Engineer: The binder covers a surface of a bacterial rhodanese-related sulfurtransferase formed by its N-terminal strand and neighbouring helices and loops.

The target is: MVVVVISKGATIEDFMMAEMAYAPPFSAAIDSLNAAAFVADNICAGRMRSVSMQRFYAWMEDFSSEPDWVVLDVRHPKEAGPFVEKFGADKWIAIRYDKVRKQHKELPTDKTLIIFCGSGNRAYEIQVFLDHLGQHNSLVLGGGMKVIRWIGAAWLPQL

The starting minibinder is: SIVERTALEVYDILKKELEDEGYEIVDVQLEVFKAPDGKEVANMNIIYKKKGGPHLPPINVIVKEVDN

Predicted structure:
Amino acid sequence: MVVVVISKGATIEDFMMAEMAYAPPFSAAIDSLNAAAFVADNICAGRMRSVSMQRFYAWMEDFSSEPDWVVLDVRHPKEAGPFVEKFGADKWIAIRYDKVRKQHKELPTDKTLIIFCGSGNRAYEIQVFLDHLGQHNSLVLGGGMKVIRWIGAAWLPQL
Amino acid sequence: SIVERTALEVYDILKKELEDEGYEIVDVQLEVFKAPDGKEVANMNIIYKKKGGPHLPPINVIVKEVDN
Repeated sequence: MVVVVISKGATIEDFMMAEMAYAPPFSAAIDSLNAAAFVADNICAGRMRSVSMQRFYAWMEDFSSEPDWVVLDVRHPKEAGPFVEKFGADKWIAIRYDKVRKQHKELPTDKTLIIFCGSGNRAYEIQVFLDHLGQHNSLVLGGGMKVIRWIGAAWLPQL
Repeated sequence: SIVERTALEVYDILKKELEDEGYEIVDVQLEVFKAPDGKEVANMNIIYKKKGGPHLPPINVIVKEVDN
């Protein structure tokens, strides 16, 4: 048996439970869509650079595995604060999504920025913004905290 | 695996709906891994846009194996 969750935009719009033989989910959750073939050579536009959830979990267990990685947490300070406190400002940088435009110059340029958000949606927009500024040192954690809450993690801060 | 097969079936549906609405898919990233509880998970992100249009937030699809 499997559970399927589909998220679009800045909100969790659909949550679906599917049996093993998977009934067609809920194409109705997708309200504005376009089809093109995969663009194999998406060099500078539209492609998302990401870190795998598996690799991110491994890194959270041992920061020395990638000493040049830091998190850019773009969530509300109430959500990001416990993470900064637990992991330290040298590993967890909290700048709320709407403040990044004004504060991007505070970000390290010699580190890899793992962009971390609630549902993963806004992280890609931040990557595009930084790329337009010539800052290409970011990776998106696809699915963000929503995925982490779904699958669980031993390293989550207590509230 | 079941989670991978399920994610690919969901992708086929989403791709068709995206095509029908005039969007193009510019990137798809699918990962299959084990969660800390040992259950299999597929985490998929679909990047799409209208031709010449702005970057849109990705569609995220997560499929997790659960007990009966």

How do they fit together?

Analyst: All structures and outcomes here are computed predictions, untested by experiment. The binder's third strand pairs with the target's backbone at M1, V3, V5 and S7. Its first two strands lie across target M48, M53, V147 and I151.

Engineer: What does A35I do in the binder's first strand?

Analyst: Computed binding goes down. Isoleucine touches target I151 as alanine does, but the binder shifts, and its P36 and V41 lose target Y57 and I151, respectively. The extra bulk may be hard to accommodate. Alanine stays.

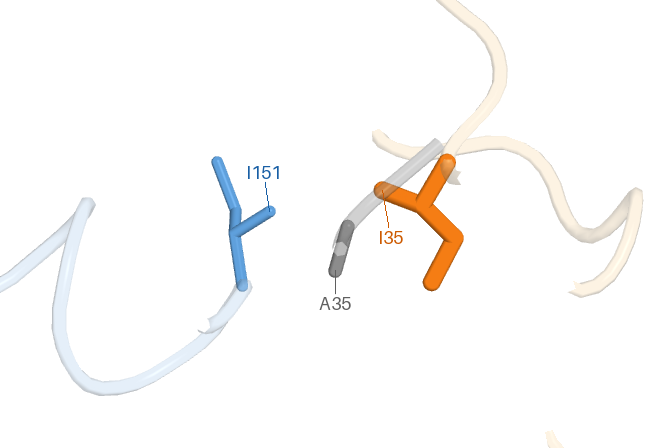
A35I beside target I151, with the old side chain gray, the new one orange and target residues blue. Dashes in these pictures mark polar contacts in a single prediction; the text counts only contacts that most of the models share.

Engineer: And E17R in the helix, with V66R in the third strand?

Analyst: Predicted affinity is about the same, so neither is kept. Position 17 has no steady target contact either way. R66 retains the backbone bond to target M1 and trades contact with V2 for a salt bridge to E19, while binder P58 loses its close fit against target N121.

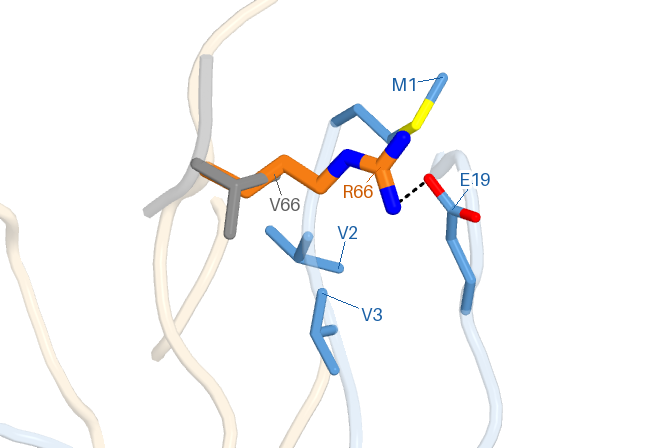
V66R with target M1, V2, V3 and E19.

Engineer: What about V28W in the first strand?

Analyst: Computed binding hardly changes. Valine has no lasting target contact, and the much larger tryptophan only grazes target F38. The starting design remains the best design so far.

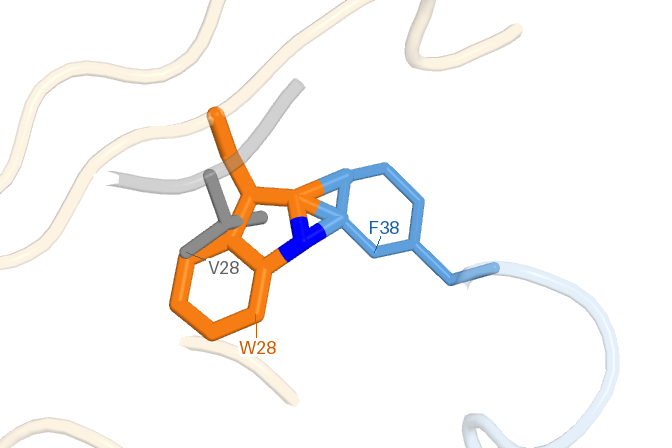
V28W with target F38.

Engineer: How does K64Q fare in the third strand?

Analyst: It is expected to leave affinity much as it is. The backbone bond to target V3 persists, and glutamine hydrogen-bonds to target W150, where lysine simply rests against it. The swap is not kept.

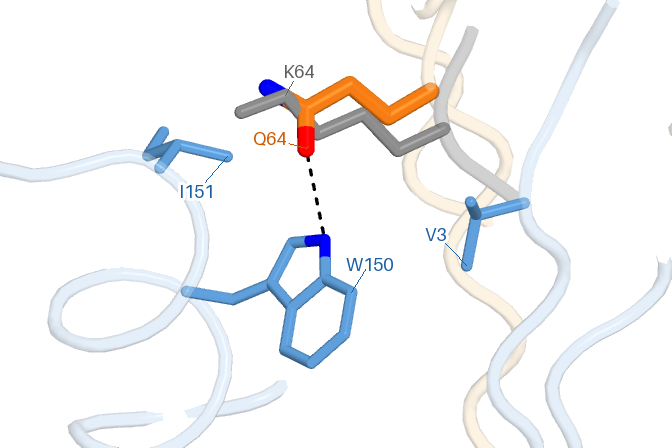
K64Q with target V3, W150 and I151.

Engineer: And K64L?

Analyst: Predicted affinity stays level. Leucine preserves both the bond to target V3 and the contact with W150, which suggests that lysine's charge matters little here. Lysine remains.

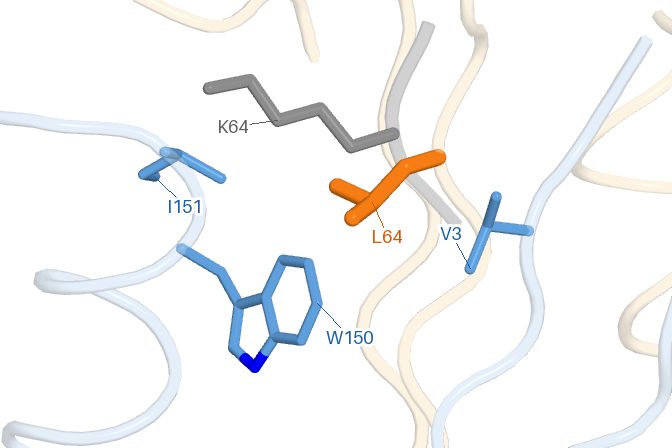
K64L with target V3, W150 and I151.

Engineer: What happens with N60H, on the same strand?

Analyst: The design is predicted to bind more weakly. Histidine keeps the backbone pairing with target S7 and replaces a hydrogen bond to K146 with bonds to S119 and N121, also touching G120 and G143. The binder moves, and its V26 leaves target G46. Fitting the ring may cost more than those contacts return.

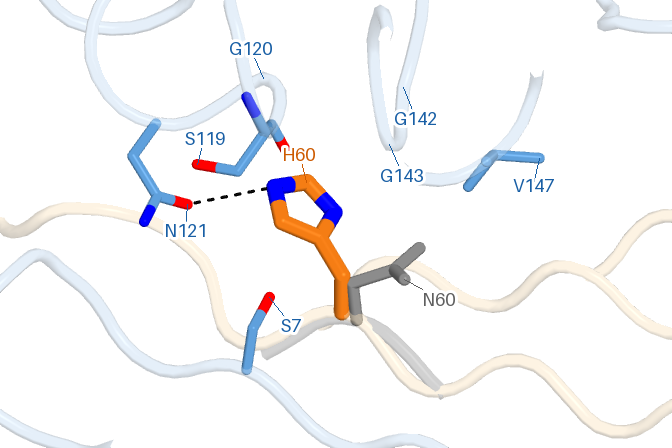
N60H with target S7, S119, G120, N121 and G143.

Engineer: What of N43L in the second strand, with I62V in the third?

Analyst: Computed binding goes up, making this the best design so far. Position 43 gives up a hydrogen bond to target G142 and contact with V147 to lie against M53. V62 keeps target V5 and V147 and adds W150. The binder shifts, and its D27 loses a salt bridge to target R47. Leucine plausibly suits this greasy patch better than an amide, but neither swap can be credited alone. Both carry forward.

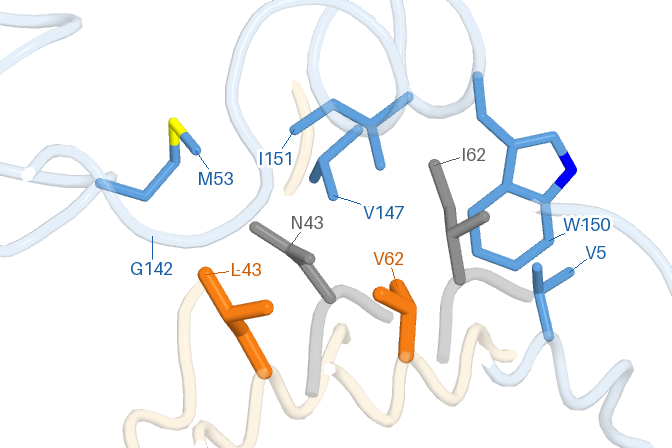
N43L and I62V with target V5, M53, G142, V147 and W150.

Engineer: How about F33H in the first strand and E65W in the third?

Analyst: Predicted affinity is far lower, and no reliable binding arrangement emerges. Beforehand, F33 lies against target M53, Q54 and I151, while E65 only brushes target M1 and V2. A more polar ring may suit that largely hydrophobic patch poorly, though the tryptophan could contribute.

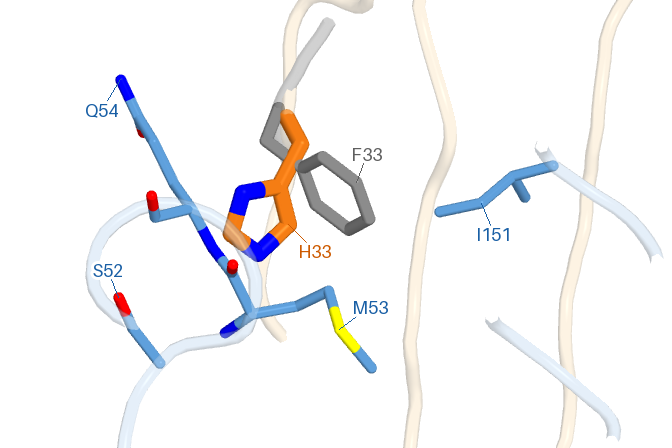
F33H laid onto the earlier design's pose, with target S52, M53, Q54 and I151.

Engineer: And E31A in the first strand, with Y48R in the second?

Analyst: Computed binding drops sharply, and the binder cannot be placed with confidence. E31 hydrogen-bonds to target S52 and the backbone of M53 and Q54, which alanine's side chain cannot do. Binder Y48 has no steady target contact, but replacing it might disturb the binder's fold.

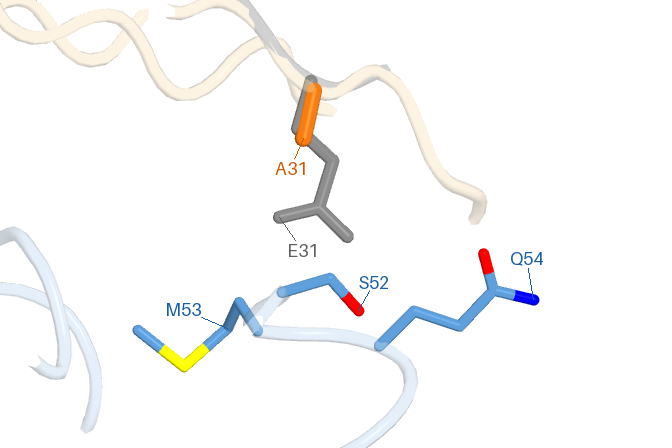
E31A laid onto the earlier design's pose, with target S52, M53 and Q54.

Engineer: What about E31S, with V10A in the helix?

Analyst: This pair is expected to reduce affinity greatly, again leaving the placement uncertain. Serine can hydrogen-bond but may be too short to reach glutamate's partners. V10 only skims target V4 and I6, though shrinking it could loosen the binder itself.

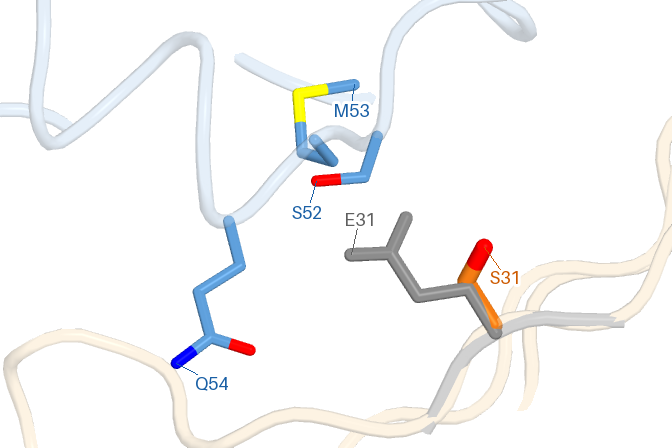
E31S laid onto the earlier design's pose, with target S52, M53 and Q54.

Engineer: What does E17V do in the helix?

Analyst: Predicted affinity is lower. Glutamate makes a glancing contact with target F26, and valine has no steady one. So small a difference does not explain the result.

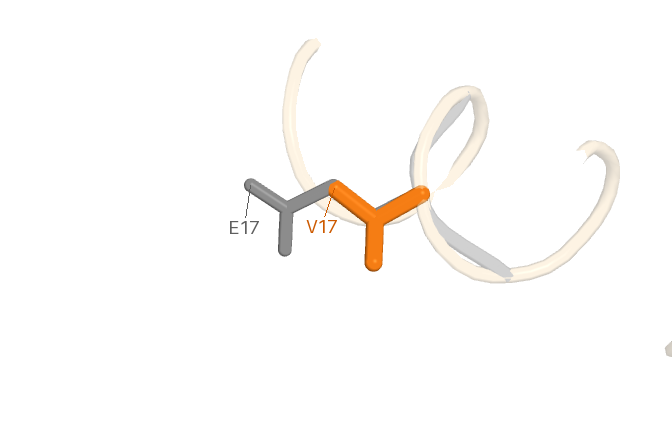
E17V, with the old binder laid onto the new pose and no target residue close enough to draw.

Engineer: And E9L in the helix, with N45Y in the second strand?

Analyst: Computed binding falls. Position 9 loses a faint contact with target L33. Tyrosine keeps target M48 and adds hydrogen bonds to the backbone of G142 and G143, but the binder shifts and its E31 loses the bond to target S52. With other contacts gained too, the cause is unclear.

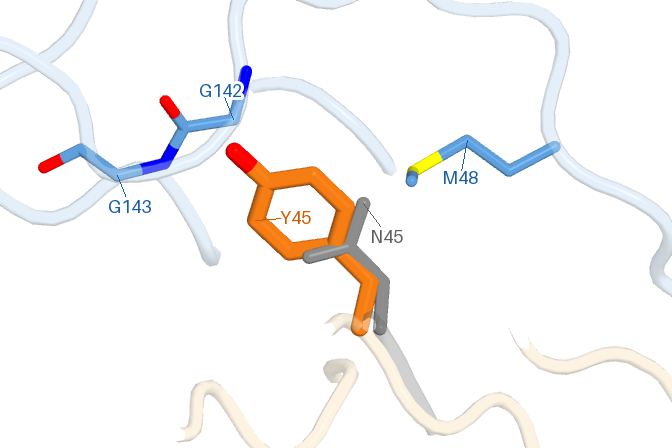
N45Y with target M48, G142 and G143.

Engineer: How does E9Q do alongside V28F?

Analyst: That design is predicted to bind more weakly. Position 9 exchanges a light touch on target L33 for one on M20, and position 28 still has no steady partner. The binder moves, its D27 gaining a bond to target M48 and its E31 losing the one to target S52, so the effect may be indirect.

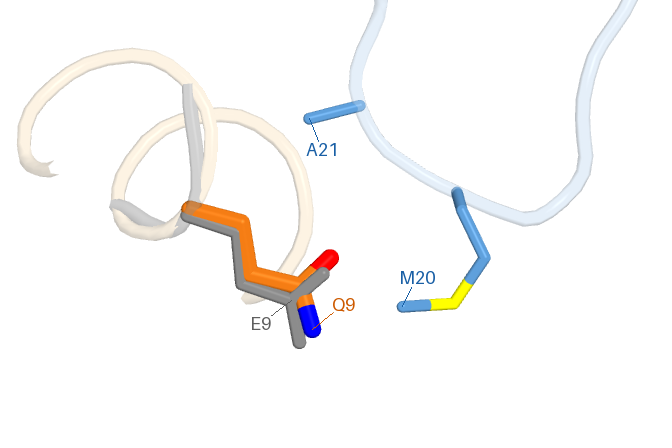
E9Q with target M20 and A21, the old binder laid onto the new pose.

Engineer: What about P58M, at the start of the third strand?

Analyst: It is predicted to bind more tightly. Proline sits against target N121 and Y124. Methionine keeps the backbone hydrogen bond to N121 and lies against M48, G120 and N121. As the binder resettles, its L43 reaches target V147, although its E31 loses the S52 bond. The long, flexible side chain probably fills this recess better. P58M joins N43L and I62V in the best design so far.

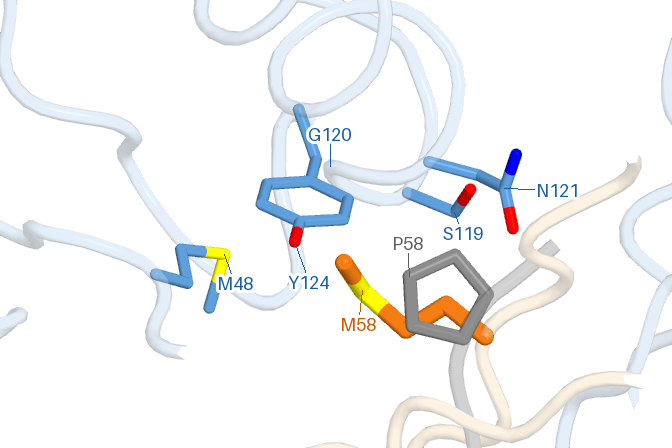
P58M with target M48, G120, N121 and Y124.

Engineer: And F33L together with M58Q?

Analyst: Computed binding goes down steeply. L33 still meets target M53 and I151 but loses Q54. Q58 hydrogen-bonds to target G120 but loses M48, and binder I59 comes away from target K8. Both swaps plausibly weaken nonpolar packing, and their shares cannot be separated.

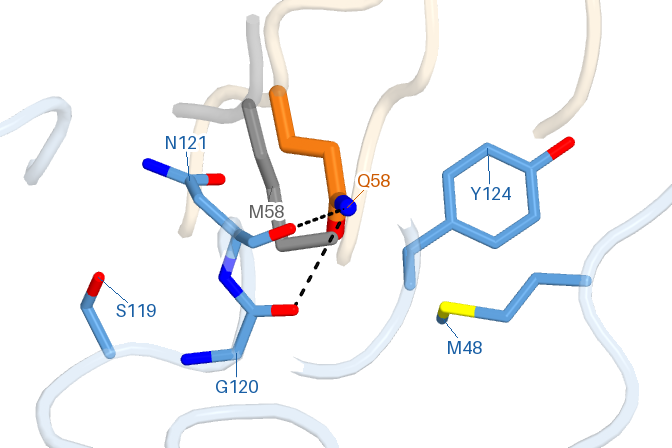
M58Q with target M48, G120, N121 and Y124.

Engineer: What comes of D27V in the first strand, with K64T?

Analyst: Predicted affinity is lower. Valine touches target A45 and M48 but forfeits aspartate's hydrogen bond to the M48 backbone. Threonine keeps the pairing with target V3 but no longer reaches W150. Either loss might outweigh the contacts gained elsewhere as the binder shifts.

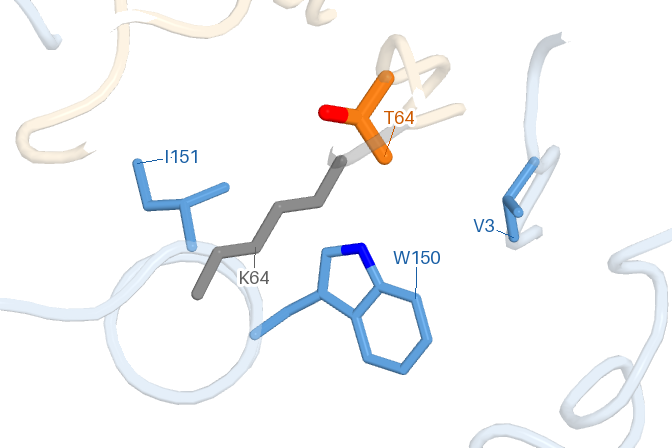
K64T with target V3, W150 and I151.

Engineer: And P54N, in the loop before the third strand?

Analyst: Computed binding is essentially unchanged. Neither residue makes steady contact with the target, and proline stays.

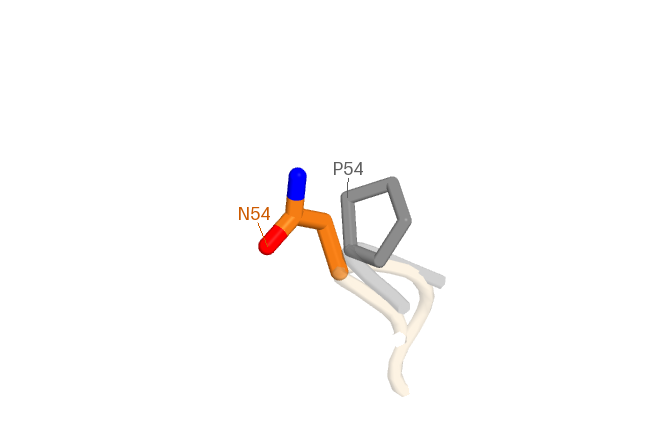
P54N, with the old binder laid onto the new pose and no target residue close enough to draw.

Engineer: How about E31W with P54Y?

Analyst: The design is predicted to bind far more weakly. Tryptophan touches only target S52, losing glutamate's hydrogen bonds to the backbone of M53 and Q54. Position 54 of the binder still has no steady contact, so E31W is the likelier cause, though it is not isolated.

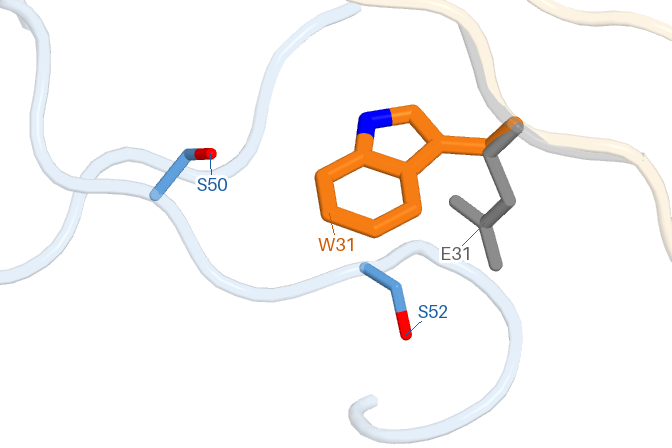
E31W with target S50 and S52, the old binder laid onto the new pose.

Engineer: What about L14A in the helix, with M58I?

Analyst: These swaps are expected to reduce affinity. A14 gains contact with target F26, and isoleucine keeps methionine's partners while adding target Y124. Binder N45, however, loses a hydrogen bond to target G143. A branched side chain at 58 may fit less well, or the smaller A14 may loosen the fold; the contacts do not settle it.

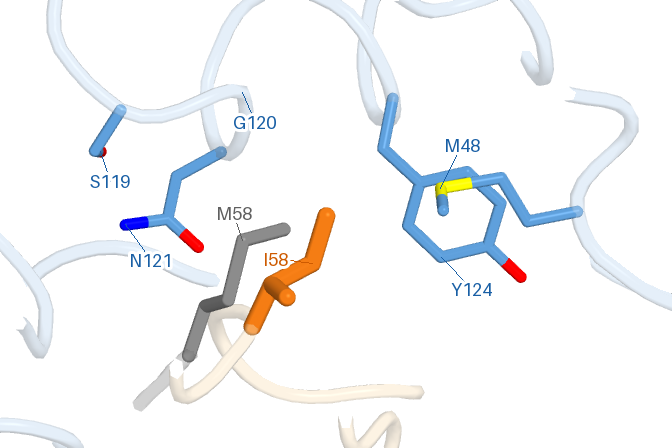
M58I with target M48, G120, N121 and Y124.

Engineer: Which design is best overall?

Analyst: The one carrying N43L, P58M and I62V. Its predicted affinity is far higher than the starting design's, and its interface is modelled with confidence.

Its sequence is: SIVERTALEVYDILKKELEDEGYEIVDVQLEVFKAPDGKEVALMNIIYKKKGGPHLPMINVVVKEVDN

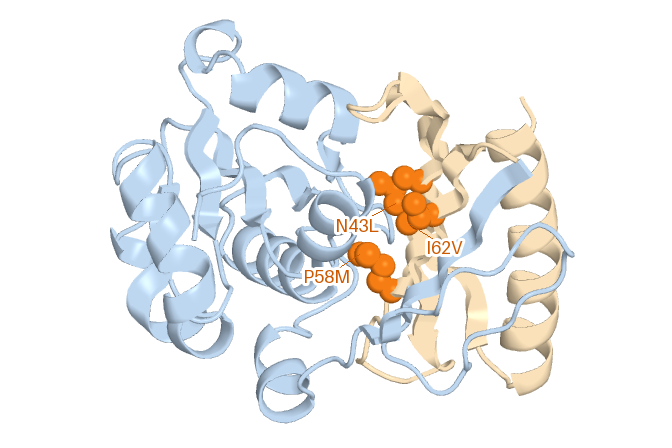
The final complex, with the target pale blue, the binder pale orange and side chains that differ from the start as orange spheres.

Engineer: What does this target want from a binder?

Analyst: The predictions favor a strand that pairs with the target's N-terminal strand through the backbone of binder positions 60, 62, 64 and 66. Asparagine does better than histidine at 60. At 64, lysine, glutamine and leucine all reach target W150 and serve about equally.

They also favor nonpolar side chains over the target's hydrophobic patches: F33 against M53 and I151, L43 against M53 and V147 in company with V62, and M58 reaching M48. Of these, only methionine's benefit is shown by a single swap. Beside them, binder D27, Q29 and E31 supply hydrogen bonds to the target's backbone. Glutamate at 31 looks especially worth keeping, since every design replacing it has far lower predicted affinity, although each carries a second swap.

The predictions disfavor extra bulk at 35 and the designs that replace F33 or M58, and they show no gain from swaps at the fringe, such as 17, 28 and 54. Added contacts alone are a poor guide, because several designs gain them while computed binding goes down.